We start with a 94-residue minibinder, set against a dodecin family protein from Natrialbaceae.

The target sequence: MTAVKVIRVMGTSEESWEDAAHEAFREASQSVDDISGIRVENWTANVEDDEIVQYKATTEITFPVEH

The starting design: SLLVLPSPIVITITIIDKGGRRFVGRLTLKNPNEISLEEAEKYAEAEAKAVLSALKKGELSEEAIKAEILKELEERGLADKVKSVSVKIEPLPQ

The binder sits on the target in two ways. Its first strand lies alongside a target strand, with Thr12, Thr14, Ile16 and Lys18 making backbone hydrogen bonds along the target's Trp43, Ala45 and Val47. Its first helix, from Leu37 to Lys56, stretches across the target's Trp43 and Trp17 and out to Val47, Ile52 and Asp50.

The structures and binding effects that follow may look convincing, but all are computed and none is measured. Each round edits the best design so far, which we call the template.

## Round 1: position 48

We begin in the binder's helix with A48K, and predicted binding is weaker. Ala48 rests against the target's Trp17, and with lysine there the complex cannot be modelled reliably. A long, charged side chain probably has trouble fitting where a methyl group meets an aromatic ring. We keep the starting design.

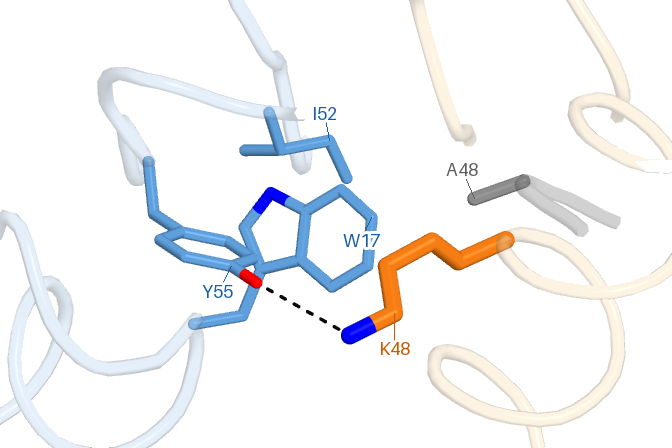
A48K near the target's Trp17, Ile52 and Tyr55, with the old side chain in gray, the new one in orange and target residues in blue. In every panel, a dashed line is a polar contact in that particular model; the text counts only contacts that most of the models share.

## Round 2: position 56

Further along the helix, K56I ranks worse. Lys56 lies against Asp50 in a target loop, while the variant has no dependable placement. Isoleucine is shorter and uncharged, so it may be a poorer neighbour for an acidic residue. The template stays.

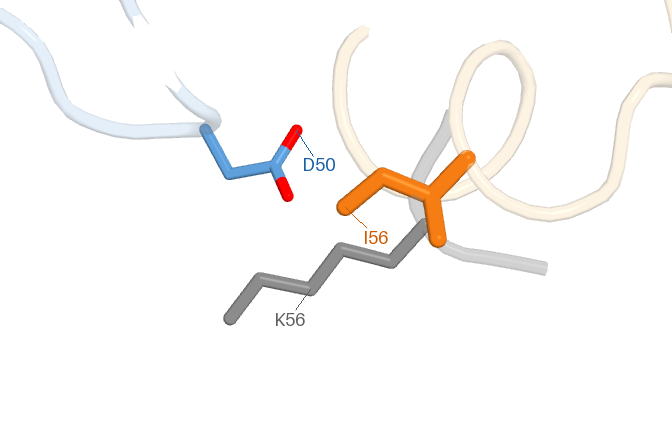
K56I beside the target's Asp50.

## Round 3: positions 14 and 44

T14L in the strand, together with A44W in the helix, gives a much poorer predicted binder. In the template, Thr14 hydrogen-bonds to the target's Asn42 and touches Thr44, and the binder's Ala44 nestles against both Trp17 and Trp43. Leucine has no hydroxyl to offer, and another tryptophan could crowd those rings. With no trustworthy structure and both edits made at once, we cannot divide the blame.

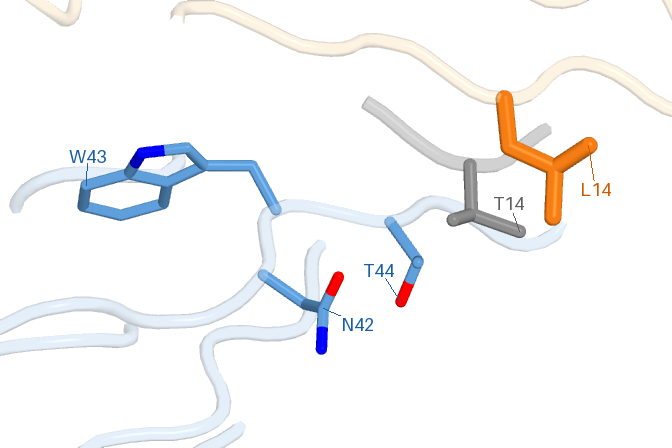
T14L with the target's Asn42, Trp43 and Thr44.

## Round 4: position 52

L52F is expected to reduce affinity. Leu52, in the binder's helix, meets a greasy patch formed by the target's Val47 and Ile52. Phenylalanine is hydrophobic too, yet the binding mode becomes uncertain, which suggests that shape matters here and a rigid ring fits less well. Leucine stays.

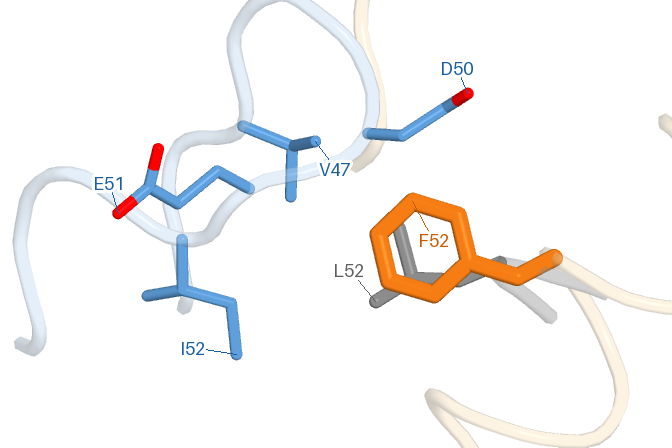
L52F among the target's Val47, Asp50 and Ile52.

## Round 5: positions 2 and 3

Near the binder's N-terminus, L2F and L3P are predicted to be tolerated, ranking about level with the template. Leu2 has no lasting contact with the target, and Leu3 only grazes its Ile38. Neither replacement holds a contact, so this loop seems to contribute little. We carry neither forward.

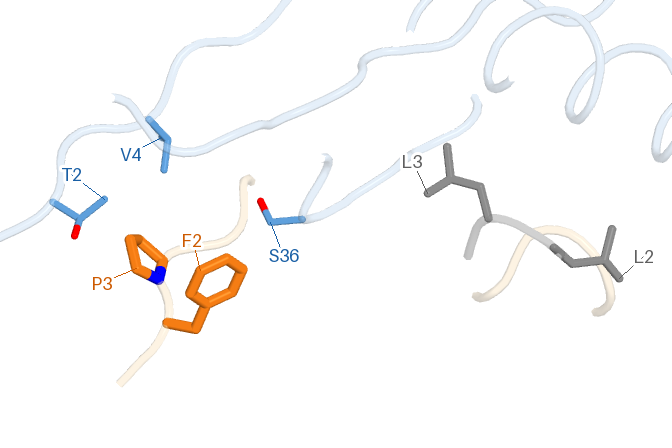
L2F and L3P near the target's Thr2, Val4 and Ser36, with the old binder laid onto the new pose.

## Round 6: position 41

Back in the helix, E41A ranks better. Glu41 touches the target's Trp17 and Glu18 and hydrogen-bonds to their backbone, but it also holds a negative charge close to that of Glu18. Alanine gives up the hydrogen bonds and settles against Glu18 and Trp43.

The binder shifts as well. Its Ile15 reaches the target's Trp17, Leu37 reaches Ile38 and Glu38 reaches Glu18, while its Glu45 slips away from Trp17. Relief of the charge repulsion, helped by this repacking, probably outweighs the lost bonds. E41A enters the template.

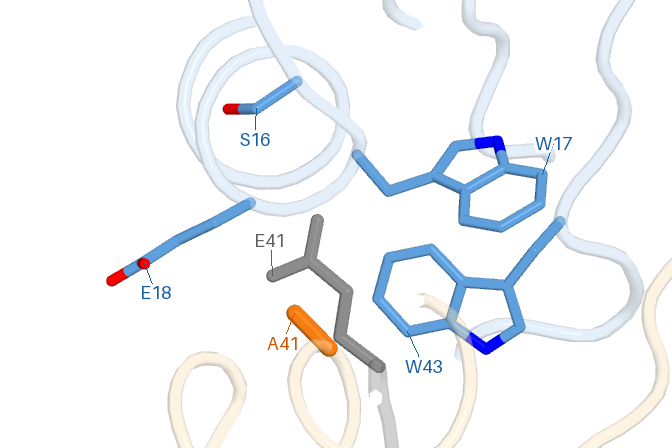
E41A with the target's Ser16, Trp17, Glu18 and Trp43.

## Round 7: position 52

With L52Y, predicted binding is much weaker. The binder's Leu52 still covers the target's Val47 and Ile52 in the template, but no convincing complex emerges with tyrosine. As with phenylalanine, the ring may fit badly, and this one also brings a hydroxyl to a nonpolar patch.

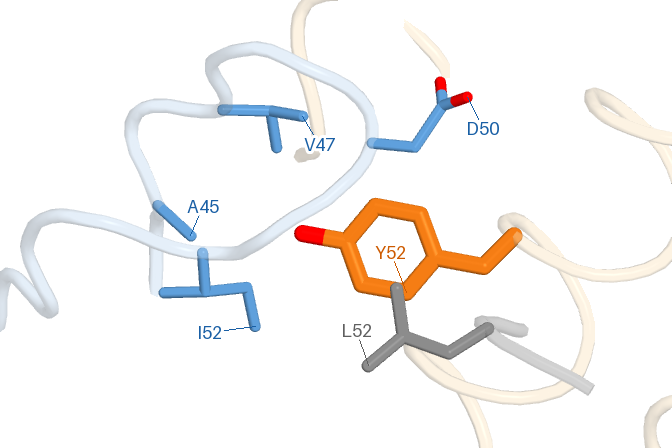
L52Y near the target's Ala45, Val47, Asp50 and Ile52.

## Round 8: positions 52 and 56

The pair L52F and K56L ranks far worse. It replaces both the leucine on the target's Val47 and Ile52 and the lysine beside Asp50, and the binder's position is left unresolved. The result agrees with rounds 2 and 4, though it cannot tell us what each edit costs here.

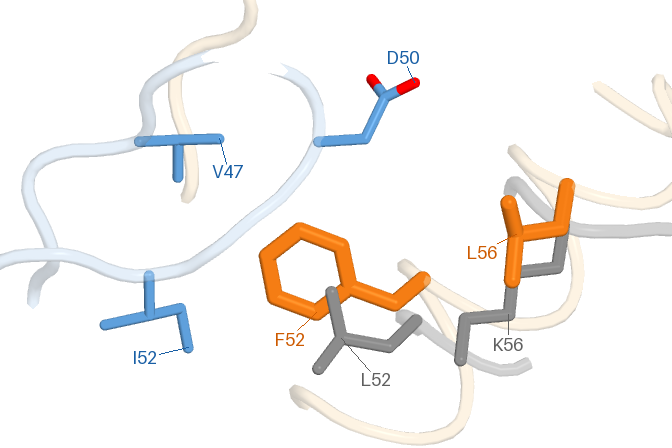
L52F and K56L facing the target's Val47, Asp50 and Ile52.

## Round 9: positions 45 and 48

Next come E45R and A48V, a combination predicted to be highly damaging. In the template, the helix's Glu45 only brushes the target's Trp17, while Ala48 sits against it. The variant yields no reliable structure. Valine's branching might crowd the ring, but arginine could just as well be responsible. We keep neither.

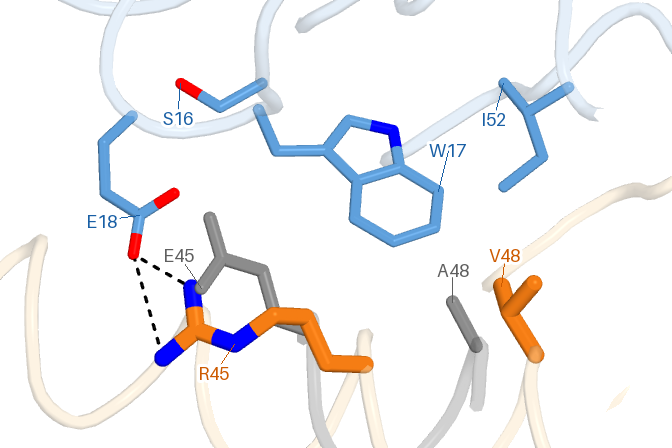
E45R and A48V around the target's Ser16, Trp17, Glu18 and Ile52.

## Round 10: position 45

E45H is expected to enhance affinity greatly. Where glutamate hardly reaches the target's Trp17, histidine lies against it and hydrogen-bonds to Glu18. A polar aromatic ring plausibly suits both neighbours, and the edit removes another negative charge from this region.

Elsewhere, the binder's Ile11 and Leu37 regain contact with Trp43. Its Thr14 loses the hydrogen bond to Asn42, and Ile15 and Leu37 let go of Trp17 and Ile38, respectively. This design becomes the template.

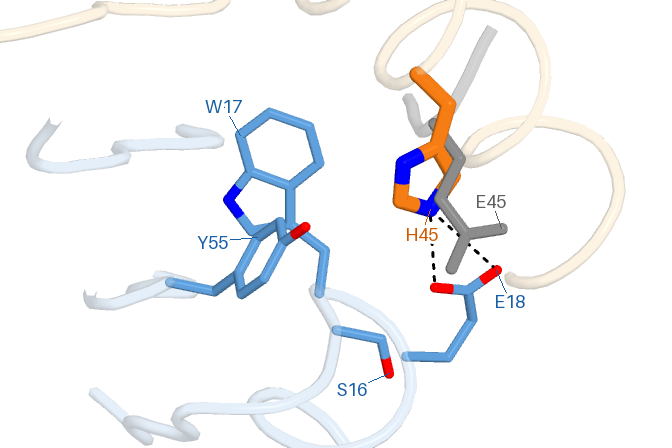
E45H with the target's Ser16, Trp17, Glu18 and Tyr55.

## Round 11: positions 40 and 52

Combining A40I with L52R makes a far poorer predicted binder. Both are helix positions, with Ala40 against the target's Trp43 and Leu52 against its Val47 and Ile52. Isoleucine adds bulk at the first site and arginine adds charge at the second. Either could explain why the modelled complex becomes unreliable, and both are dropped.

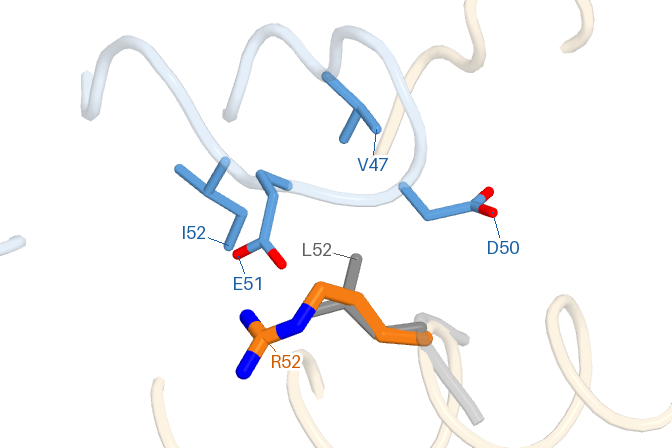
L52R near the target's Val47, Asp50, Glu51 and Ile52.

## Round 12: position 55

L55N leaves predicted binding about the same. Leu55, in the helix, skims the target's Val47 and Asp50, and asparagine skims only Asp50. At a distance, the binder's Leu5 picks up the target's Arg39. Position 55 appears peripheral enough to accept a polar side chain, but the template is unchanged.

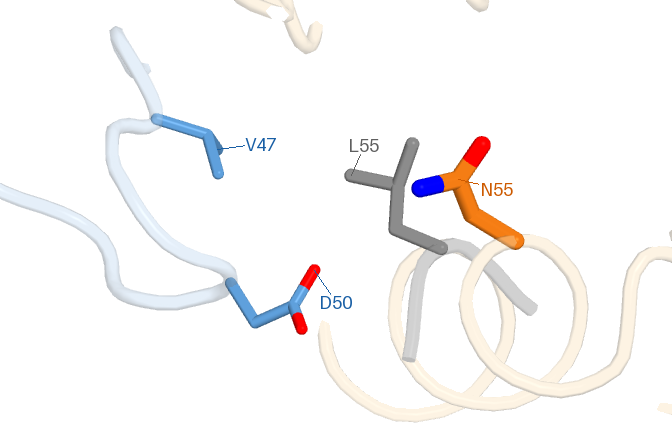
L55N beside the target's Val47 and Asp50.

## Round 13: position 5

In the N-terminal loop, L5V ranks about the same. Leu5 leans on the target's Ile38, whereas the shorter valine finds no persistent partner. That contact seems dispensable, much like the one in round 5. We stay with leucine.

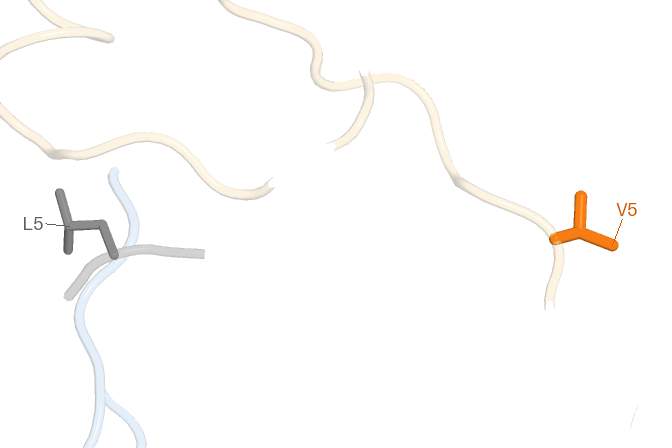
L5V, with the old binder laid onto the new pose and no target residue near enough to draw.

## Round 14: position 16

On the binder's strand, I16S is predicted to be damaging. Serine keeps the backbone hydrogen bonds to the target's Ala45 and Val47 but loses isoleucine's contact with Thr44. The binder's His45 gains a contact with the target's Ser16, evidently too little to compensate. Side-chain packing seems to matter even with the strand pairing intact, and isoleucine stays.

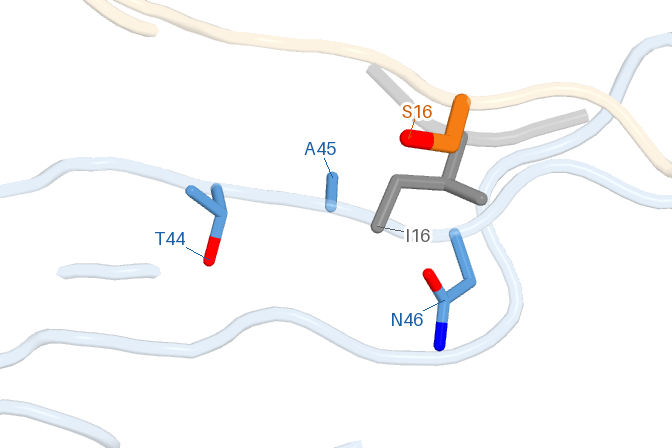
I16S alongside the target's Thr44, Ala45 and Asn46.

## Round 15: positions 12 and 45

With T12E in the strand and H45Y in the helix, predicted binding is stronger. Glu12 keeps threonine's backbone bond to the target's Trp43 and adds a hydrogen bond to Asn42, with which the binder's Thr14 also bonds again. Tyr45 preserves histidine's contact with Trp17 and hydrogen bond to Glu18. It also presses against Glu18 and hydrogen-bonds to the backbone of Trp17.

Both longer side chains seem to reach partners more fully, and we cannot credit either alone. Both enter the template.

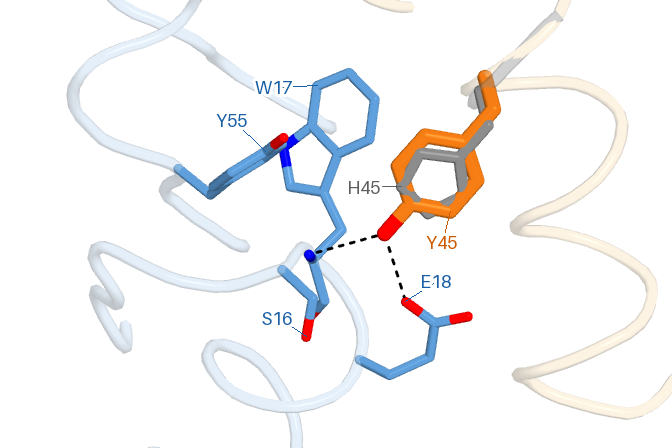
H45Y with the target's Ser16, Trp17, Glu18 and Tyr55.

## Round 16: position 11

I11Q is expected to reduce affinity sharply. Ile11, on the strand, rests on the target's Trp43, which glutamine scarcely reaches. The binder's Ala40 also loses Trp43, and Thr14 loses its bond to Asn42. A polar amide is probably poor cover for that ring, and the neighbouring contacts appear to loosen with it. We keep isoleucine.

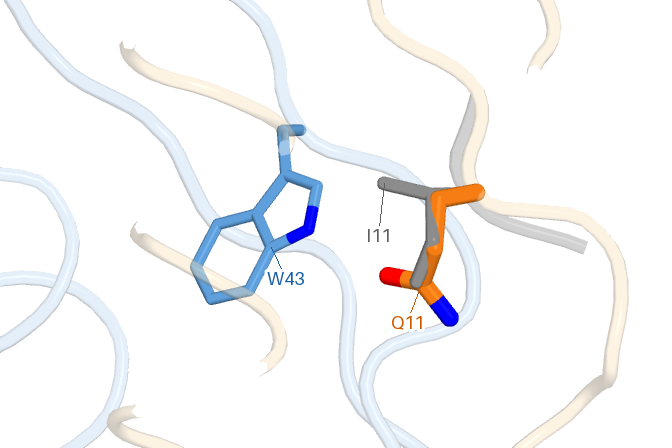
I11Q next to the target's Trp43.

## Round 17: positions 48 and 52

A48E with L52I ranks far worse. The helix's Ala48 normally meets the target's Trp17, and Leu52 its Val47 and Ile52, but the variant cannot be placed with any certainty. Glutamate may be too large and charged, as lysine seemed to be in round 1. Isoleucine branches differently from leucine and could contribute too. Neither is kept.

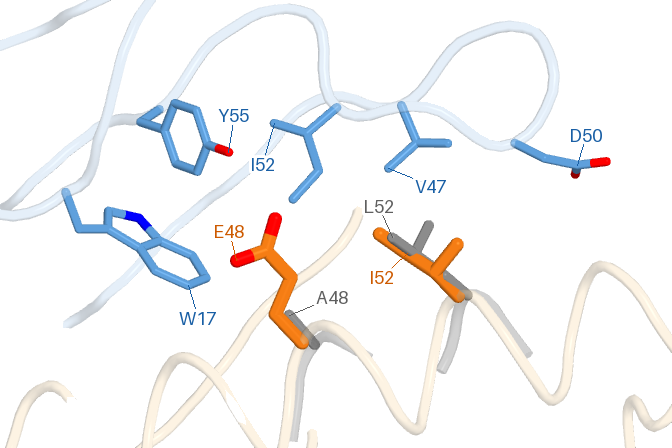
A48E and L52I near the target's Trp17, Val47 and Ile52, with the variant laid onto the earlier design's pose.

## Round 18: position 37

Predicted binding is much weaker with L37K. Leu37, early in the helix, tucks against the target's Ala21 and Trp43, while lysine makes no stable contact. The binder's Ala40 comes off Trp43, and Glu12 and Thr14 both lose their bonds to Asn42. As with I11Q, a polar replacement seems to unsettle the cluster around Trp43, so leucine stays.

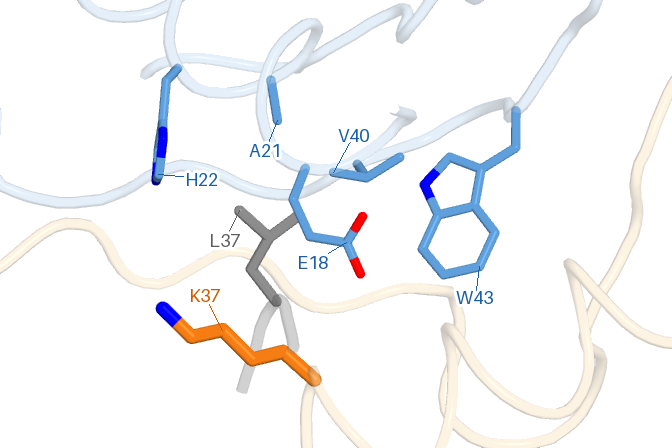
L37K among the target's Glu18, Ala21, His22, Val40 and Trp43.

## Round 19: position 42

K42R, in the binder's helix, is predicted to be highly damaging. Both side chains are positive, and neither touches the target consistently. The binder's Thr14 loses its bond to Asn42, but that also happens in round 10, where the design improves. The contacts do not explain this result, and we retain lysine.

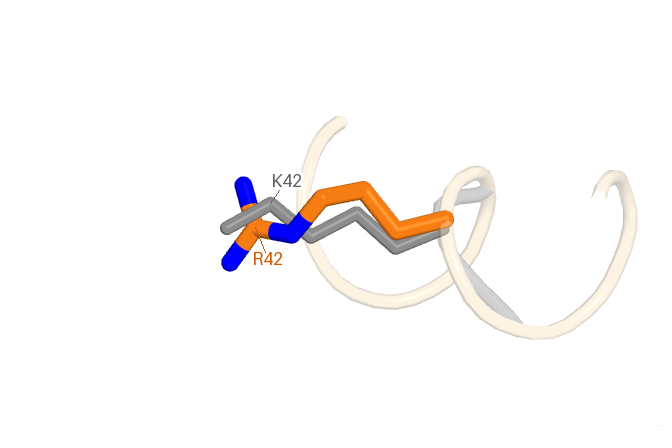
K42R, with no target residue near enough to draw.

## What this target wants

The best design overall is the template from round 15. It differs from the start by T12E, E41A and E45Y, the last reached by way of histidine. It ranks far better than the starting design, and its interface is predicted with confidence.

The final sequence: SLLVLPSPIVIEITIIDKGGRRFVGRLTLKNPNEISLEEAAKYAYAEAKAVLSALKKGELSEEAIKAEILKELEERGLADKVKSVSVKIEPLPQ

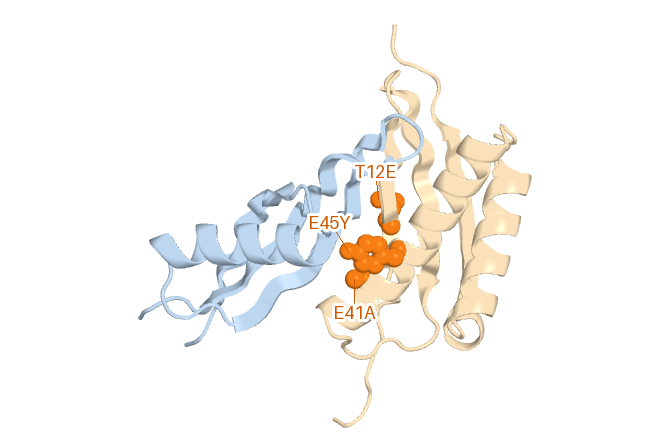
The whole final complex, with the target in pale blue, the binder in pale orange and the side chains that differ from the start as orange spheres.

The predictions favor a binder that pairs with the target's strand from Trp43 to Val47 and covers both Trp43 and Trp17. Around Trp43, they favor hydrophobic side chains at binder positions 11 and 37, supported by Ile13. Along the strand, Ile16 is preferred to serine against Thr44, while Glu12 and Thr14 offer hydrogen bonds to Asn42.

Facing Trp17 and Glu18, they favor alanine at binder position 41 and a ring that can hydrogen-bond at 45, either histidine or, alongside Glu12, tyrosine. Alanine is the safest choice at 40, 44 and 48, although only 48 is ever edited alone. Leucine at 52 suits the target's Val47 and Ile52, and lysine is preferred at 56 and, for unclear reasons, at 42. The N-terminal loop and position 55 look more forgiving.

What the predictions advise against is glutamate crowding the target's Glu18, polar replacements for the hydrophobic residues on Trp43, long charged side chains at binder position 48, and aromatic rings at 52.